How does a binder cover an oily patch while also accommodating the charges around it? That is the problem posed by this site on the bacterial RQC P-site tRNA stabilizing factor, where leucine, valine and tryptophan lie among arginines and glutamates. Every verdict on binding here comes from a prediction of the interface, so structures and outcomes alike are computed, not measured.

The target sequence is: MRLDKFLQLTGLIKRRTLAKELCDAGRVKVNGKVAKPATEIRVGDLIEGEVGWERWEVRVLQIPKGSVPSNRRSEFVEVIRQERISLWEEI

The starting nanobody, numbered sequentially along its chain, is: QVQLVESGGGLVQAGGSLRLSCAASGNVFDMAIVGWYRQTPGSQRELVATIDLSGIINAGNTNYVDSVKGRFTISGDNAKNTVYLQMSSLKPEDTAVYYCNLKYFDYRRGRVYNYWGQGTQVTVSS

Structure prediction before any mutation:
């Protein structure tokens, strides 16, 4: 499954066009490498995002077949790390 | 350049209600956190409430300072580029200038930009 589709279906990035733009801006990594929107996602992959005030790192548990409600997201990704960066200190 | 315009302030009796509005110029809410702050003379600005309007994880999350929980509600209308603060059960200690703050993430530049409105006065009489 494409990275941008995976991000959208799991709700990690709610819109597919935004997921593409963030990947193209270098804000998403797969297995330690900056990933393109078309990057293939497999079970066991490590996906890392640094988007403004959020840093998150997840491991892929399974590939969704359709939209995943937020209360079922843990069936598809394991959250390794999630941090909110203080924006007040950077600007 | 983003401009923020607050409105809806005024004089109200204790126990009353007001709704503040913060309208942003342009389509900036895709990657934004909006907050309401308040300030009395001689004090620093105090955070009142925030809403995460971004299209990423935790979008829609709100936070409130303890002194306003259960009385104030922050909400957004992305179609109108506007954030609201509904204030209920107002107390004299809520008297302040209320400021809208927008933090916008420009993911092409990798930078967070910080914008402030001019403020709107809220006065709660006893």
């Amino acid at each position: 499954m494409r990275l941008d589709k995976f991000l959208q279906l799991t709700g990690l990035i709610k819109r597919r066009t935004l997921a593409k733009e963030l990947c193209d801006a270098g804000r998403v990594k797969v297995n330690g490498k900056v990933a393109k929107p078309a990057t293939e996602i497999r079970v066991g992959d490590l996906i890392e995002g640094e988007v403004g005030w959020e840093r998150w790192e997840v491991r892929v548990l399974q590939i969704p077949k359709g939209s995943v409600p937020s209360n079922r997201r843990s069936e598809f990704v394991e959250v390794i790390r999630q941090e909110r960066i203080s924006l007040w200190e950077e600007i | 350049q983003v401009q923020l315009v607050e409105s809806g302030g005024g004089l109200v009796q204790a126990g009353g209600s007001l709704r503040l509005s913060c309208a942003a110029s342009g389509n900036v809410f895709d990657m934004a956190i909006v907050g309401w702050y308040r300030q009395t003379p001689g004090s620093q600005r105090e955070l009142v409430a925030t809403i995460d309007l971004s299209g990423i994880i935790n979008a829609g999350n709100t936070n409130y300072v303890d002194s306003v929980k259960g009385r104030f509600t922050i909400s957004g209308d992305n179609a109108k580029n506007t954030v609201y603060l509904q204030m209920s059960s107002l107390k004299p200690e809520d008297t302040a200038v209320y400021y809208c703050n927008l933090k916008y993430f420009d993911y092409r530049r990798g930078r967070v930009y910080n914008y402030w409105g001019q403020g709107t006065q809220v006065t709660v009489s006893s």

What happens when the binder takes D52S in CDR2 with K103I and F105W in CDR3? The combination is predicted to impair binding and is dropped. Originally, D52 hydrogen-bonds to target W53 and pairs with target R84, K103 rests on target L87 and W88, and F105 covers target V51 through W53. The variant cannot be placed reliably, and no single mutation can be blamed.

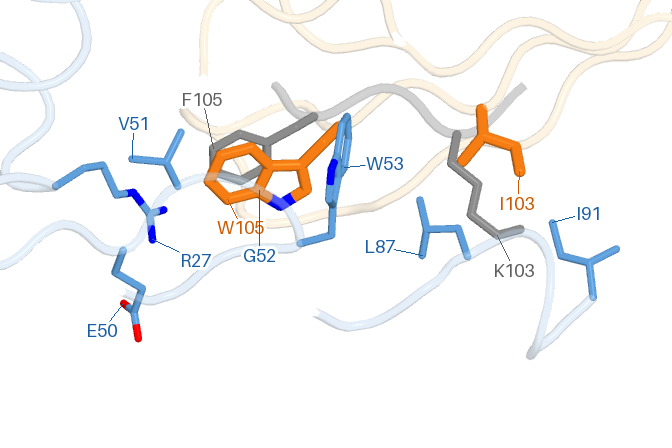
F105W and K103I are shown near target V51, W53 and L87, with old side chains gray, new ones orange and target residues blue. Each close-up shows one of several predicted models, with close polar atoms joined by dashes; the text counts only contacts that most of the models share.

How about I56F in CDR2 with R108Y in CDR3? Predicted binding is improved, making this the best design so far. Binder position 56 keeps its contact with target V51 and trades target E54 for L22. Position 108, which only grazed target E21, now lies against target A25. Both rings find nonpolar partners, a plausible benefit, though their contributions cannot be separated.

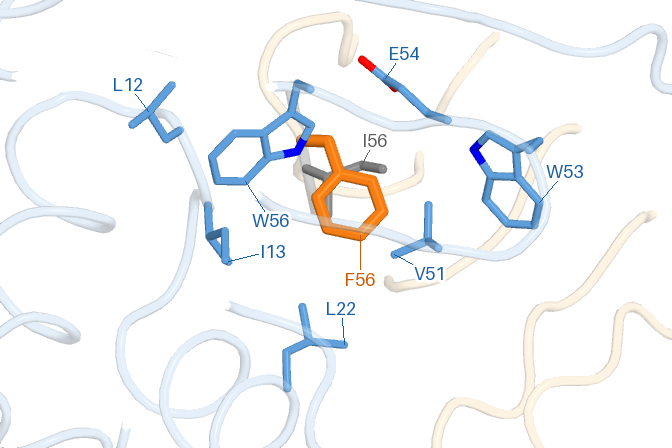
I56F is shown among target L22, V51 and E54.

What does G110E in CDR3 do? It is predicted to be damaging, so glycine stays. The glutamate forms a salt bridge with target R27 and touches target W88, while nearby binder residues gain contacts with the target's tail. However, binder K103 loses target L87, and binder F105 loses target V51. These losses may outweigh the new charge pairing.

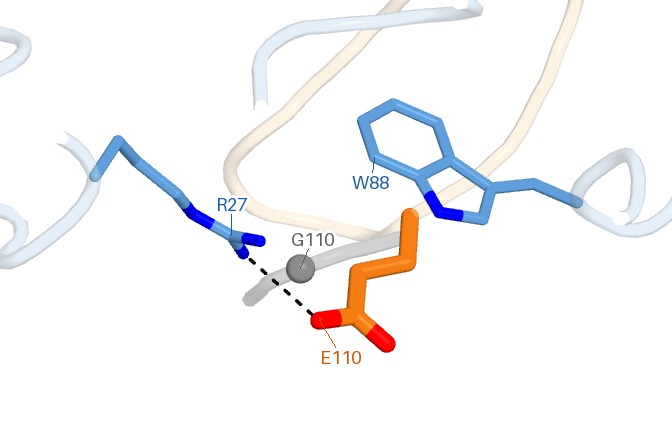
G110E appears beside target R27 and W88.

How do I33V in CDR1 and F105Y and R109K in CDR3 fare together? Predicted binding is essentially unchanged, and none is kept. Binder V33 still meets target W53, and position 109 still only brushes target R27. Binder Y105 gains a hydrogen bond to the backbone of target E50 but leaves W53, and binder Y108 loses target A25. Gains and losses may cancel.

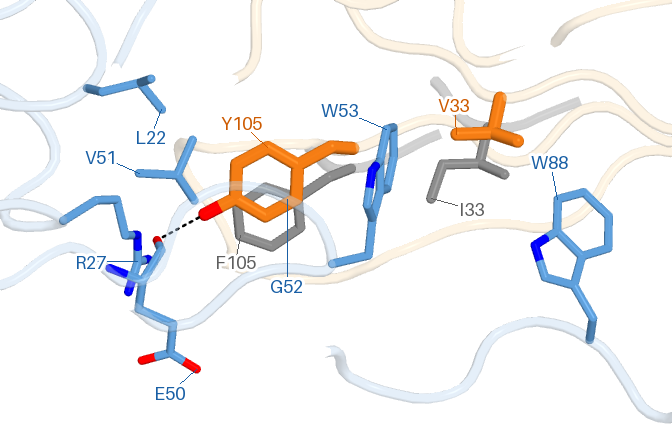
F105Y and I33V are drawn with target E50, W53 and W88.

What follows from S54I in CDR2 with K103R in CDR3? Predicted binding is reduced, and both are discarded. Beforehand, binder S54 sits against target W53 and binder K103 against target L87. Larger side chains might crowd these spots, but there is no dependable structure to check.

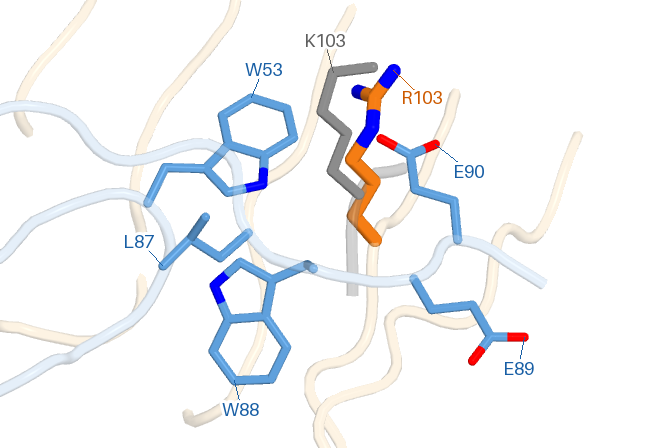
K103R is shown near target L87, W88 and E90.

And I33V alone? It is predicted to be tolerated, with no clear gain, so isoleucine remains. The shorter side chain keeps target W53 and exchanges target L87 for W88, suggesting that either branched hydrophobic residue can serve here.

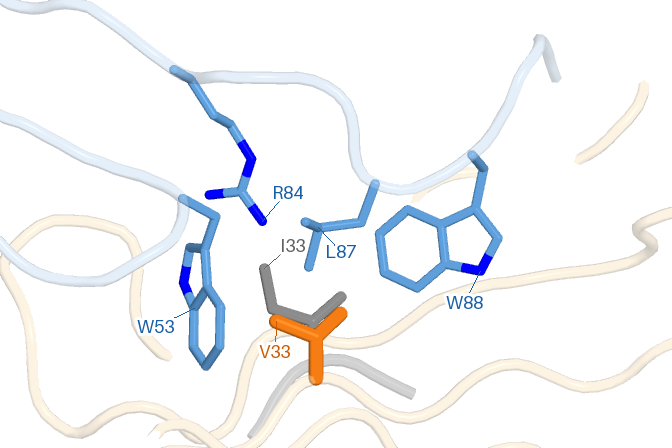
I33V appears with target W53, L87 and W88.

What comes of L53V and I57M in CDR2 with F105W in CDR3? The set is predicted to be advantageous, and all three join the best design so far. Binder W105 retains target V51, G52 and W53, and its larger ring also reaches L22, R27 and E50. Binder M57 stays on target L12 and swaps target E54 for W56, giving up a backbone hydrogen bond to L12. Binder position 53 makes no lasting contact either way, and binder Y107 loses target E21. Broader packing probably helps, although F105W also appeared in the first, discarded variant and cannot take sole credit.

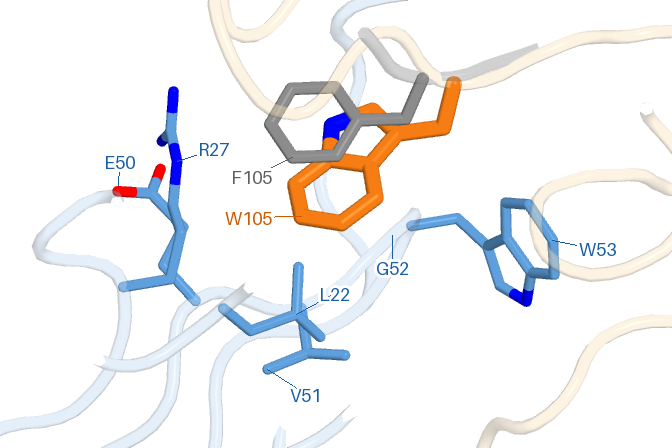
F105W is shown with target L22, R27 and E50 through W53.

Does pairing M31L in CDR1 with V112A in CDR3 matter? Predicted binding is about the same, and neither is retained. Binder position 31 loosens its contact with target L18, while A112 still reaches target L87 and W88. Elsewhere, binder Y107 regains target E21 and binder A59 loses target K14, among other exchanges that may balance out.

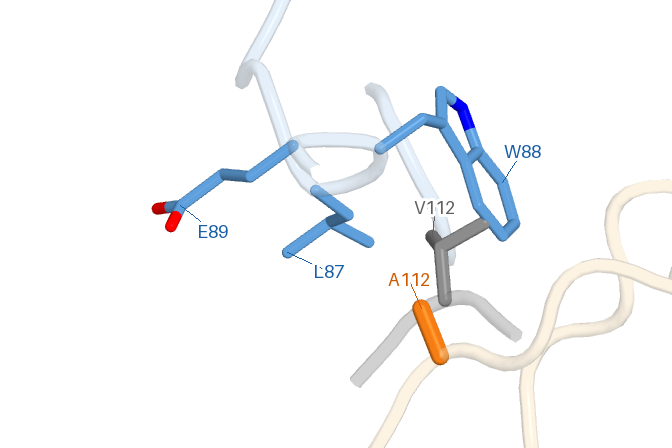
V112A is drawn beside target L87, W88 and E89.

What about M31Y, M57T and G110Q, one in each CDR? They are predicted to impair binding severely and are set aside. The binder's methionines had supplied flexible nonpolar contacts, M31 with target L18 and M57 with target L12 and W56. A rigid ring or a short polar side chain may replace these poorly, but the variant's placement is too uncertain to tell.

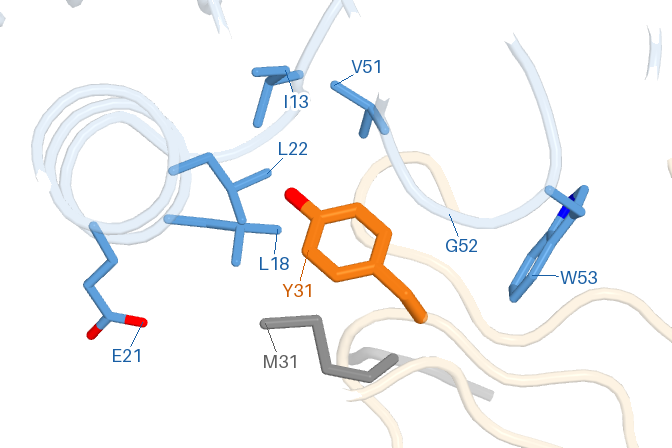
M31Y, overlaid on the earlier design's pose, is shown near target L18, E21 and L22.

How does G110D in CDR3 turn out? It is predicted to improve binding and is carried forward. Where glycine hardly reached the target, aspartate lies against target R27 and forms salt bridges with R27 and R55, though binder W105 loses target E50. Since glutamate also paired with R27, charge alone is an incomplete explanation. The shorter side chain may fit better, or the mutations adopted in between may have changed its surroundings.

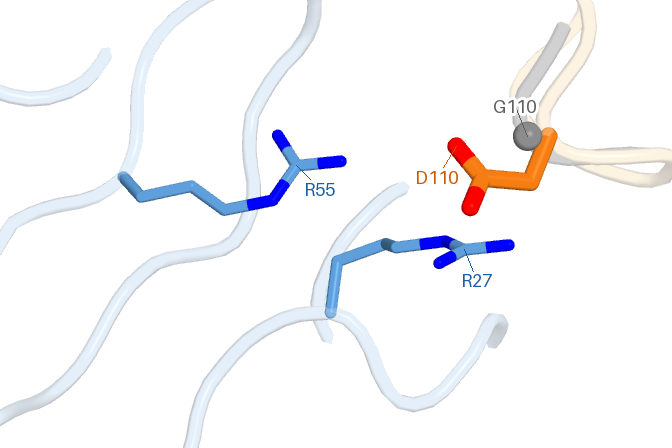
G110D appears with target R27 and R55.

What is the effect of S54T in CDR2? Predicted binding is sharply reduced, so serine stays. Threonine adds just a methyl group, yet it scarcely contacts target W53, where serine sat closely. Binder A59 loses target K14 and binder K103 loses target L87, while framework residues pick up target I91. The extra branch may unsettle how the loops sit.

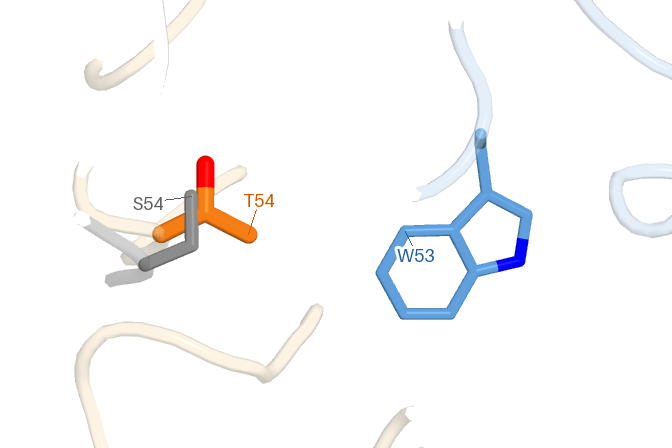
S54T is shown beside target W53.

How does the binder respond to D30I and A32P in CDR1 with F56W in CDR2? The trio is predicted to be highly damaging and is rejected. D30I removes the charge that paired with target R15, proline restricts the backbone, and F56W enlarges a ring already nestled against target L18 and V51 through W53. Without a trustworthy structure, any of these could be responsible.

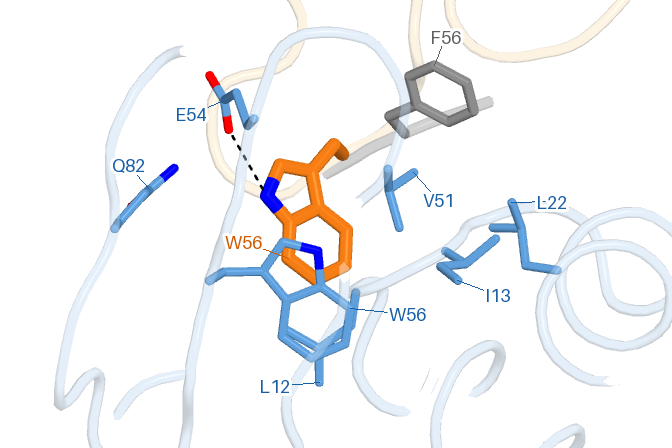
F56W is drawn among target L12, L22, V51 and W56.

What if A59Y in CDR2 accompanies D110Y and N114R in CDR3? Predicted binding is greatly reduced, and none is adopted. Binder Y59 still meets target K14, and binder R114 gains a salt bridge with target E90. Binder Y110 replaces its predecessor's salt bridges with hydrogen bonds to target R27 and E50. The nanobody shifts, and its W105 loses target L22 and R27, so the new contacts seemingly fail to repay the old.

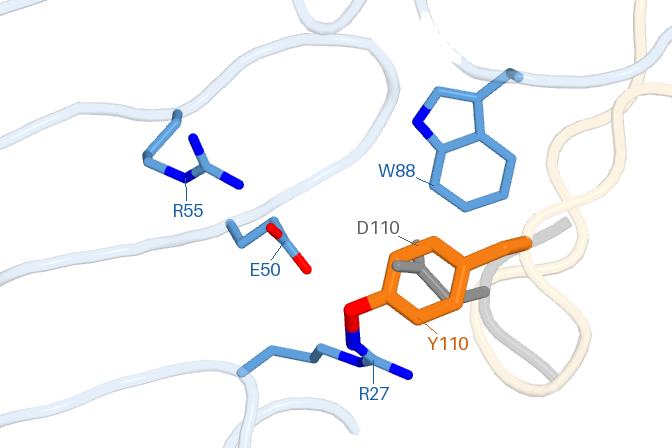
D110Y appears with target R27, E50, R55 and W88.

Where do G55H and F56P in CDR2 lead? They are predicted to impair binding heavily and are left behind. Binder G55 had made a backbone hydrogen bond with target K14, and F56 had supplied aromatic packing. Losing glycine's flexibility and putting proline next door could distort the loop, though no reliable structure confirms this.

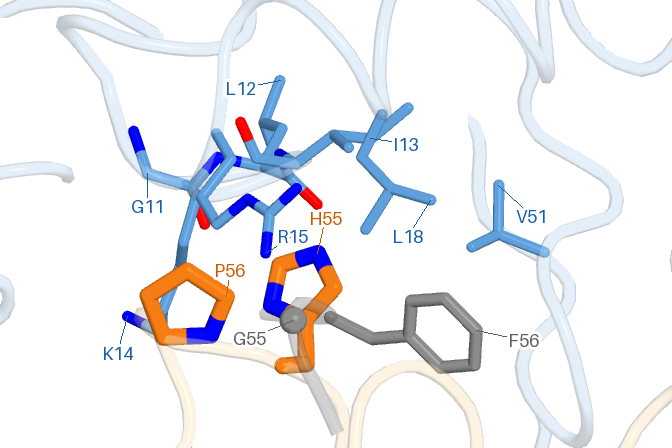
F56P and G55H, overlaid on the earlier design's pose, are shown near target K14, L18 and V51.

What does S54G in CDR2 bring? It is predicted to be damaging, and serine again stays. With no side chain, the position loses target W53, and binder K103 loses target L87, despite gains such as a salt bridge between binder D52 and target R84. Taken with threonine and the isoleucine-containing variant, this suggests that serine is about the size this spot accepts.

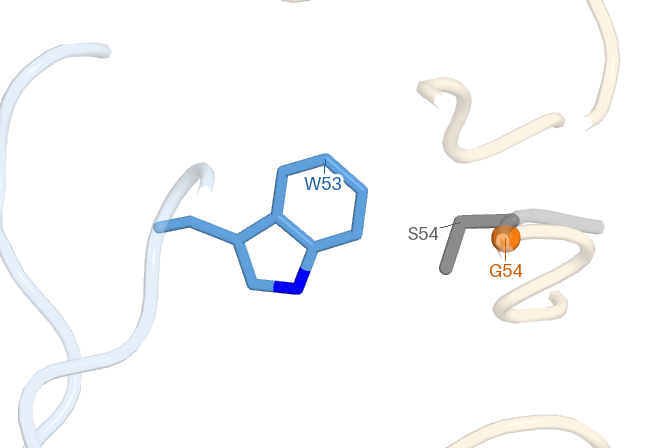
S54G is drawn next to target W53.

How does V112I in CDR3 fare? It is predicted to improve binding and is kept. Both side chains rest on target L87, while binder W105 regains target E50 and binder D110 comes near that same negative residue. The extra carbon may fill space better, but the contacts do not clearly explain the gain.

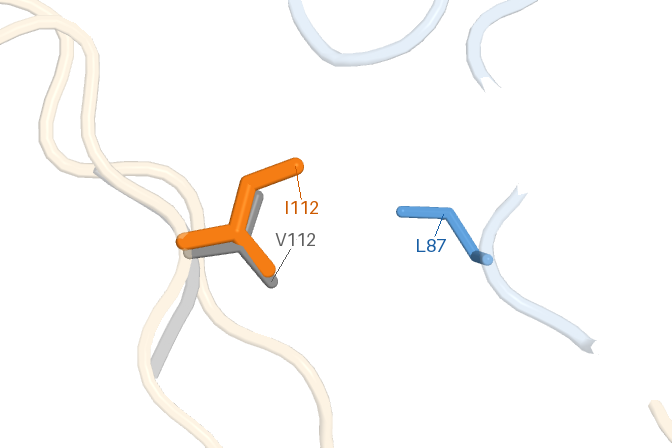
V112I is shown beside target L87.

This variant is the best overall. It carries L53V, I56F, I57M, F105W, R108Y, G110D and V112I, and its predicted binding is greatly improved over the start.

Its sequence is: QVQLVESGGGLVQAGGSLRLSCAASGNVFDMAIVGWYRQTPGSQRELVATIDVSGFMNAGNTNYVDSVKGRFTISGDNAKNTVYLQMSSLKPEDTAVYYCNLKYWDYYRDRIYNYWGQGTQVTVSS

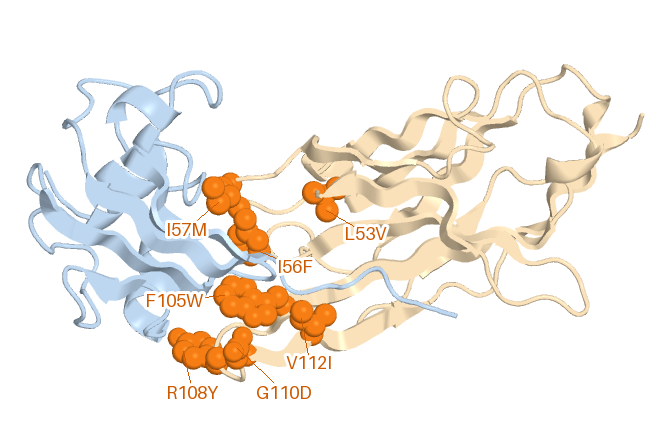
The final complex shows the target in pale blue and the binder in pale orange, with side chains that differ from the start as orange spheres.

What, then, does this target want? The predictions favor aromatic residues at binder positions 56 and 105, phenylalanine and tryptophan respectively, over target V51, G52 and the nearby helix leucines. Around them they favor nonpolar packing, with binder M57 on target L12 and W56, binder Y108 on target A25, and binder I112 on target L87. Of these choices, only I112 was tested alone. At the charged edge, the favored design uses short acidic side chains, pairing binder D110 with target R27 and binder D30 with target R15.

The predictions also favor keeping binder S54 against target W53 and, less certainly, G55 beside the backbone of target K14. They argue against enlarging or removing the side chain at binder position 54, against combinations that put proline into CDR1 or CDR2, and against adding a salt bridge at the expense of existing hydrophobic packing.